User: The surface this nanobody covers is mostly beta strand, with hydrophobic side chains flanked by charged ones. It belongs to N-alpha-acetyltransferase 38, the NatC auxiliary subunit from Schizosaccharomyces.

Target: MENGEILLTSWLNRSVHIEIFDERKFIGKFLCTDREGAAILSNTTEYNKGFSRALGLVVIPGKHIKSFSVRA

Starting nanobody: EVQLVESGGGLVEAGGSLRLSCVASGLTLSGYAVAWFRQVPGQEREFVSHISASGRRTYYADSVKGRFTISRDNAKNAMYLQMNELKPDDTAVYYCAAIYMVDTGGVYVPEKTFWGQGTQVTVSS

Backbone model:
Amino acid sequence: MENGEILLTSWLNRSVHIEIFDERKFIGKFLCTDREGAAILSNTTEYNKGFSRALGLVVIPGKHIKSFSVRA
Amino acid sequence: EVQLVESGGGLVEAGGSLRLSCVASGLTLSGYAVAWFRQVPGQEREFVSHISASGRRTYYADSVKGRFTISRDNAKNAMYLQMNELKPDDTAVYYCAAIYMVDTGGVYVPEKTFWGQGTQVTVSS
């Protein structure tokens, strides 16, 4: 088990901020991850070029994730 | 009319097992990701498990990993949750959901979600 996977599982159920390479940003509750780094979020808000929309459950494949951080 | 009907809930002693079923009508489940959520009165619905439309990827909340197994049977238009090693903390109403996920440039977002009416699971100590 890689140290990176252990770190991500410690953030489960926390509010997280994910930026993807097309510069969209997602803020939501981190529900689940897999070994490839996919993130499943709930209660998610998508931010795209100054616009936002509320989404429910969102799946973000790990290959698209530019940054992943925990929100206070 | 779309309906998701859960069954298989009930009363079980701690350490026991239950298998929940969710059968869809009015939609073809094969095009949908499916998920289980659970809810204790006075609390928000809690994610339990998710299986992709293809069936290739499964996800579990940390609290159920190793004990619960999600599966789907597209020929029967159904999905299942096998629950083993049940604990009193697993007591809740369990809801199935069918989620039409769309790819928005590499991120899958829900376009439409259908919910079942729930089945009660009670685990006694």

How do they meet?

Model: The structures and binding effects here are all calculated, and only experiments could confirm them. Numbering is sequential along each chain, not by an antibody scheme.

The binder's CDR3 runs along target residues L55 to P61 and reaches R24 and F26. In CDR2, Y59 rests on target C32, D34 and I40, while R57 pairs with target D34 and E36. Framework F37, F47 and D62 touch target L57, L31 and L12, respectively. Each round mutates the best design so far, called the template.

User: What does G106L/V107A do in CDR3?

Model: Predicted affinity is lower. In the template, V107 nestles against target I20, F26 and I60, and G106 grazes target P61 and H64. The variant cannot be placed reliably. Alanine may give up hydrophobic packing, or leucine may hinder a turn that needs glycine.

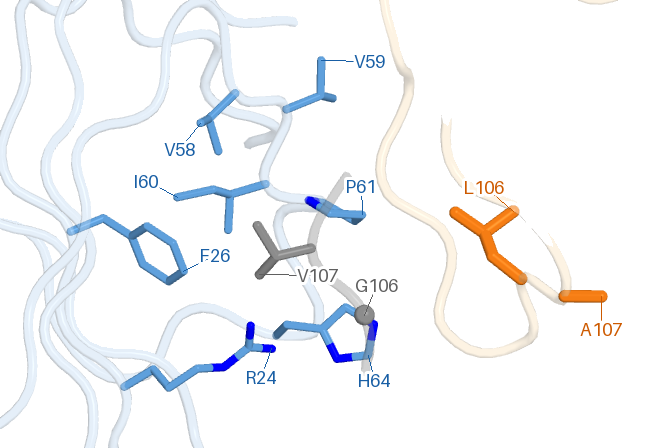
G106L/V107A is laid onto the template's pose near target F26, I60 and P61, with old side chains gray, new ones orange and target residues blue. The close-ups each come from a single predicted structure, whose polar contacts are dashed; the discussion ignores those that don't recur across predictions.

User: And T104E, in the same loop?

Model: It is predicted to boost binding and becomes the template. Glutamate keeps the backbone hydrogen bond to target R24, loses threonine's other hydrogen bond to it, and forms a salt bridge with target R53. That reach may outweigh its nearness to the target's negative E46 and the loss of binder V107's contact with target I20.

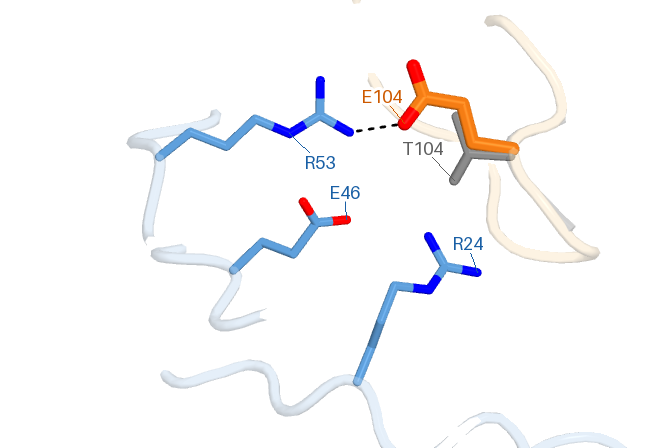
T104E is shown with target R24, E46 and R53.

User: How does L29V/P110E fare?

Model: Predicted affinity is far higher, and both mutations carry forward. In CDR3, P110 lies against target G56 and L57 but has no backbone NH to donate. E110 pairs backbone to backbone with L57, hydrogen bonds to its main chain and packs against it. Framework E44 also gains a salt bridge with target K29, while binder V109 leaves target V58.

Position 29 in CDR1 makes no lasting contact either way, so better strand pairing is the likelier cause, though the mutations are not separated.

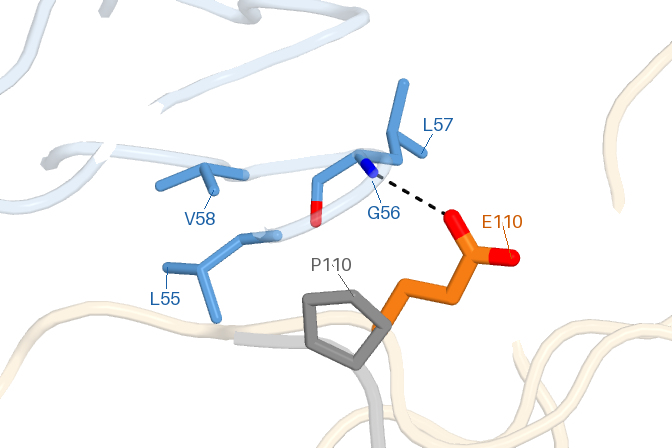
P110E appears beside target L55, G56, L57 and V58.

User: What about I99F in CDR3?

Model: It underperforms in silico. Isoleucine only brushes target L57, whereas phenylalanine settles against it, as does binder M101. These added contacts do not explain the result.

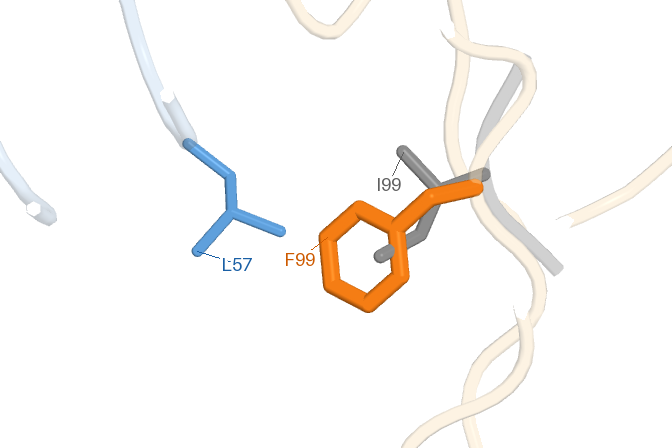
I99F is shown next to target L57.

User: What comes of A53K/E104R?

Model: Predicted affinity is about the same, so the template stays. Position 53 in CDR2 has no stable contact before or after. R104 keeps the backbone bond to target R24 but faces target R53 as a like charge. The salt bridge therefore looks dispensable, and glutamate's earlier gain may owe more to length than to charge, unless K53 compensates.

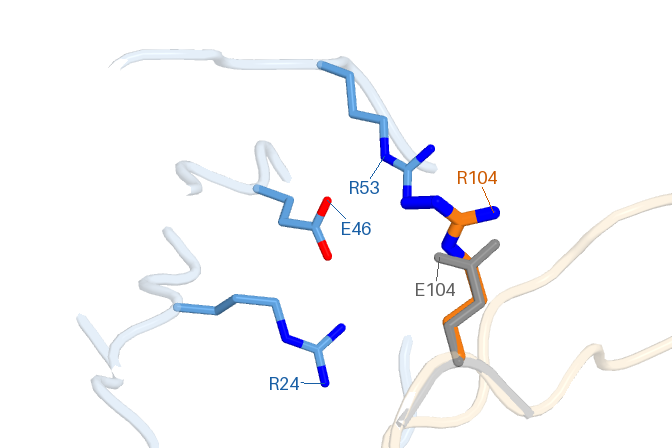
E104R is drawn with target R24, E46 and R53.

User: And Y59T/V107F?

Model: The calculation strongly disfavors it and finds no dependable pose. Threonine in CDR2 removes the ring covering target C32, D34 and I40, while phenylalanine in CDR3 may crowd the spot where valine meets target F26 and I60. Either could be responsible.

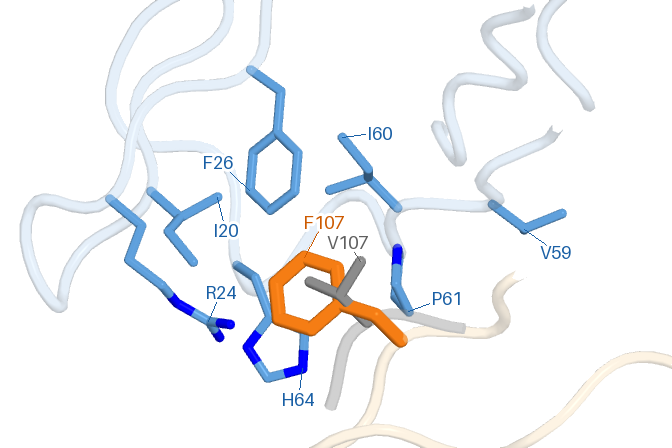
V107F is shown among target I20, F26, I60 and P61.

User: What happens with G105D/Y108F in CDR3?

Model: Predicted binding is essentially unchanged, and the template stands. D105 retains glycine's backbone hydrogen bond to target R24. F108 retains tyrosine's backbone pairing with target V59 and its contact with target P61, though it stops packing against V59. The hydroxyl seems unnecessary.

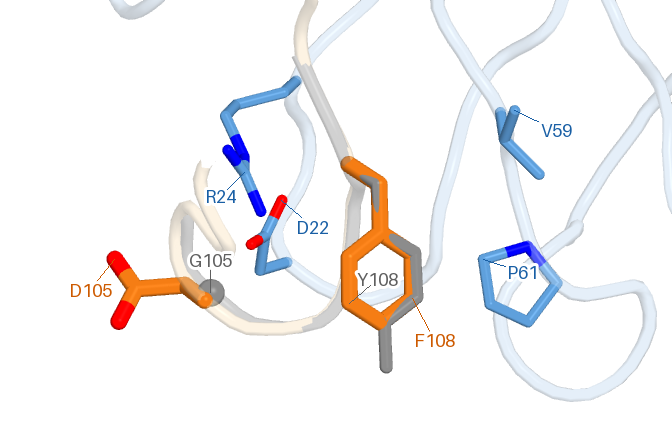
G105D/Y108F appears with target D22, R24, V59 and P61.

User: And Y108V alone?

Model: This is predicted to diminish binding sharply. The backbone bond to target V59 survives, but packing against target V59 and P61 disappears, and binder H50 loses target I40. New contacts from binder M101, V109 and E110 along the target strand do not compensate. Valine is probably too short to cover this patch.

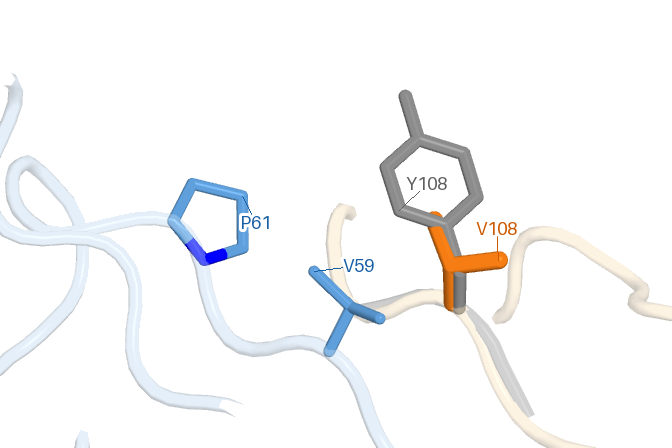
Y108V is shown beside target V59 and P61.

User: How about Y59F/G105K?

Model: Predicted affinity is much lower, with no trustworthy placement. The template's Y59 lies on target C32, D34 and I40, and its G105 bonds through the backbone to target R24. Removing the hydroxyl near an aspartate may be costly, or lysine may be repelled by that arginine.

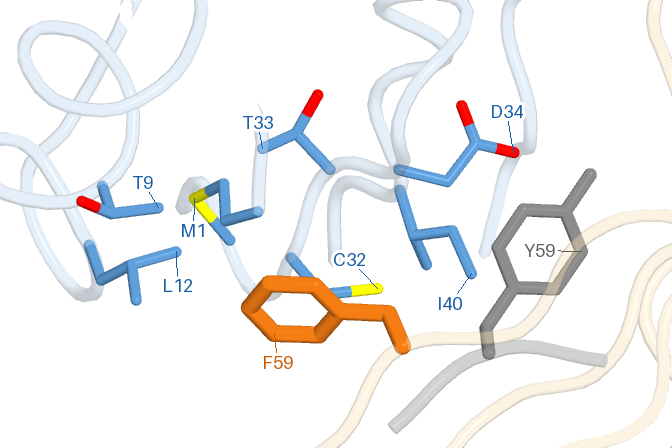
Y59F is drawn with target L12, C32, D34 and I40.

User: What does Y108L give?

Model: It performs about level with the template in silico and is not adopted. Leucine keeps both the backbone bond and the packing with target V59, while losing target P61. It extends one carbon farther than valine, apparently enough to hold part of the patch.

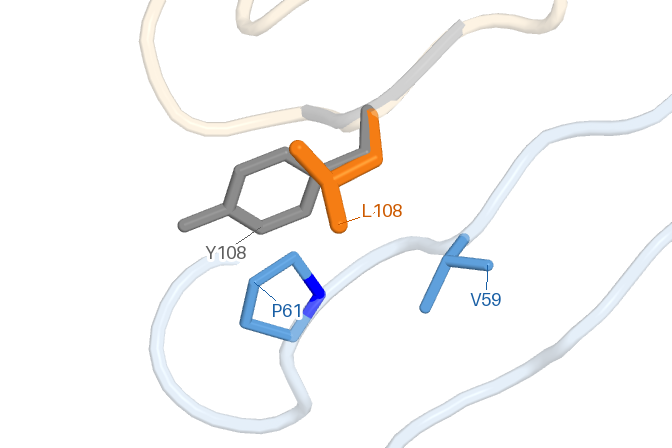
Y108L appears next to target V59 and P61.

User: And Y59F/V107Q?

Model: This pair underperforms by a wide margin in silico, and its pose is uncertain. Glutamine puts a polar amide where valine meets the target's hydrophobic F26 and I60, a plausible penalty. Y59F, over target C32, D34 and I40, recurs in a large predicted loss, which casts suspicion on it without isolating it.

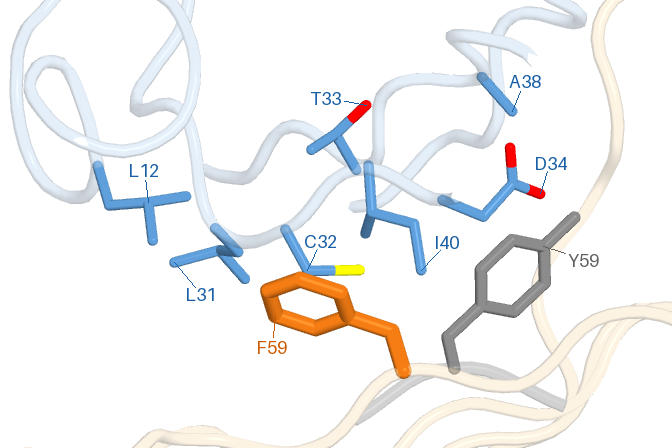
Y59F is shown among target L31, C32, D34 and I40.

User: What is the effect of R57S/Y108R?

Model: It is disfavored by the calculation. Serine in CDR2 gives up arginine's salt bridge to target E36. R108 holds the backbone bond to target V59 but no longer lies against V59 or P61, a nonpolar surface ill suited to a charge. Both losses may contribute.

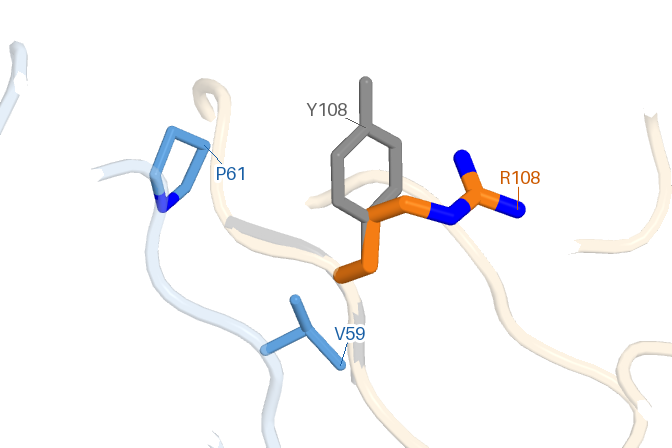
Y108R is drawn beside target V59 and P61.

User: What about V34L in CDR1?

Model: Predicted affinity hardly moves, so valine stays. Neither residue holds a contact with the target. The salt bridge from binder E44 to target K29 disappears, suggesting that it contributes little.

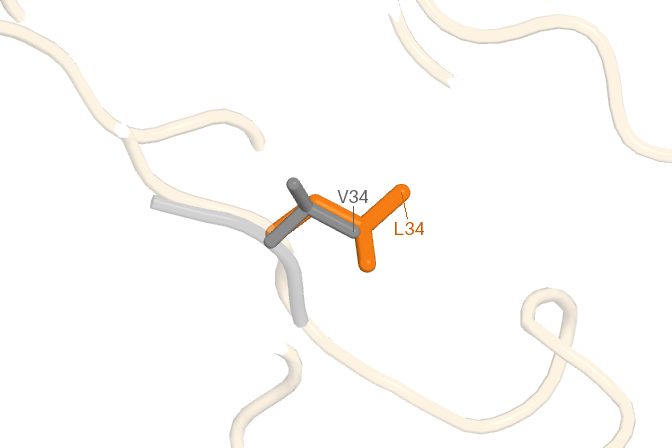
V34L is shown with no target residue close enough to draw.

User: How does M101Q/Y108M do?

Model: It is predicted to diminish binding greatly, and no reliable pose emerges. In the template's CDR3, M101 skims target L57 and V59, and Y108 covers target V59 and P61. Glutamine may be too polar here, or methionine at 108 too flexible. Since leucine is tolerated at 108, losing the ring is unlikely to be the whole explanation.

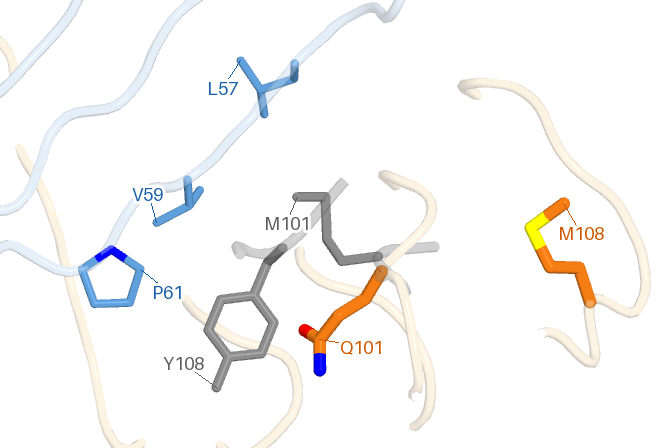
M101Q/Y108M is laid onto the template's pose near target L57, V59 and P61.

User: And E110V?

Model: Predicted affinity is far lower. Glutamate hydrogen bonds to the backbone of target L57 and packs against that residue, while the valine variant cannot be positioned with confidence. Valine also has a backbone NH, so simply replacing proline seems insufficient. Glutamate's polar side chain, unbranched near the backbone, probably matters too.

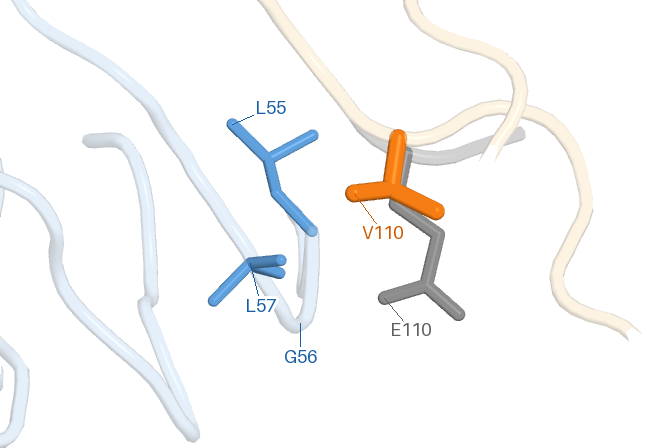
E110V appears with target L55, G56 and L57.

User: What does R57K/T113M do?

Model: It outperforms the template in silico and replaces it. In CDR2, the template's arginine bridges only to target E36, whereas lysine engages both D34 and E36. In CDR3, M113 lightly touches target L57, where threonine has no steady contact, and binder M101 now packs against L57 too. Better charge pairing, added hydrophobic cover or both could explain the gain.

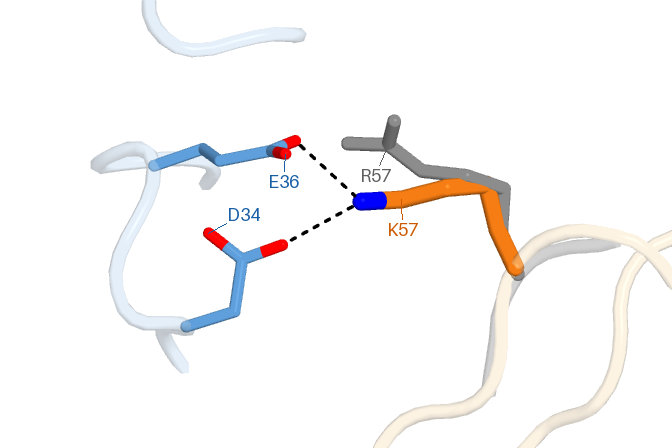
R57K is shown with target D34 and E36.

User: And M101I?

Model: The calculation heavily disfavors it. Methionine rests against target L57, but isoleucine only grazes target L57 and V59, and framework F47 loses its contact with target I40. A shorter, branched side chain probably cannot reach the strand as methionine does.

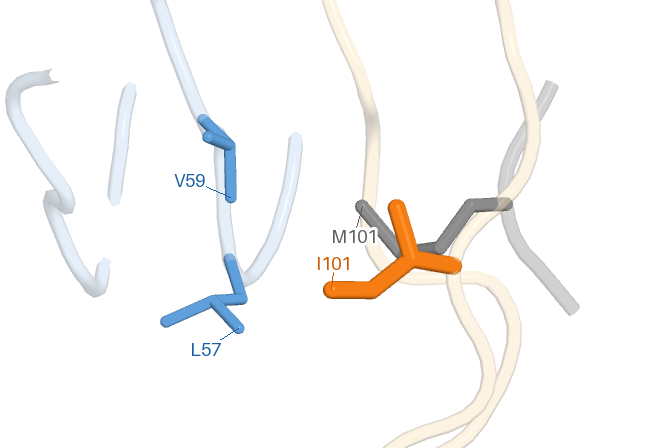
M101I is drawn near target L57 and V59.

User: What about G105N/Y108W?

Model: Predicted affinity is much lower, with no convincing pose. The template's G105 bonds to target R24, and its Y108 lies over target V59 and P61. Because aspartate is tolerated at 105 alongside F108, tryptophan's bulk is the likelier problem, though asparagine is not cleared.

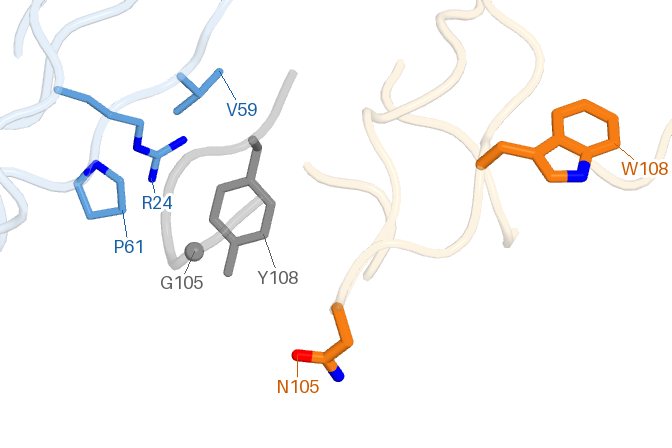
G105N/Y108W is laid onto the template's pose near target R24, V59 and P61.

User: Which design is best overall?

Model: The one carrying L29V/R57K/T104E/P110E/T113M. Its predicted affinity is far higher than the starting nanobody's, and its interface is modelled with confidence.

Final nanobody: EVQLVESGGGLVEAGGSLRLSCVASGLTVSGYAVAWFRQVPGQEREFVSHISASGRKTYYADSVKGRFTISRDNAKNAMYLQMNELKPDDTAVYYCAAIYMVDEGGVYVEEKMFWGQGTQVTVSS

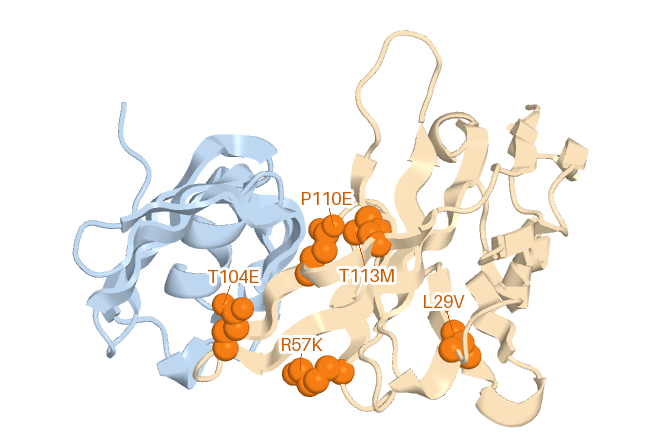
The whole final complex shows the target in pale blue and the binder in pale orange, with side chains that differ from the start as orange spheres.

User: What does this target want from a binder?

Model: The predictions favor a CDR3 that pairs with the target backbone at L57 and V59 and covers the hydrophobic side chains around them. In the binder, that means glutamate at 110, methionine at 101, and tyrosine, phenylalanine or leucine at 108. Valine at 107 appears to suit target F26 and I60. A long side chain is favored at binder 104, though its charge seems less important.

In CDR2, they favor a positive residue at 57 facing target D34 and E36, and tyrosine at 59 over target C32 and I40, which framework F47 also covers. The evidence for binder positions 57, 59 and 107 comes only from paired mutations.

The clearest things to avoid, by these calculations, are beta-branched replacements along the target strand: isoleucine at binder 101 and valine at 108 or 110. Pairs that replace binder Y59 or V107, or put arginine, methionine or tryptophan at 108, are also disfavored.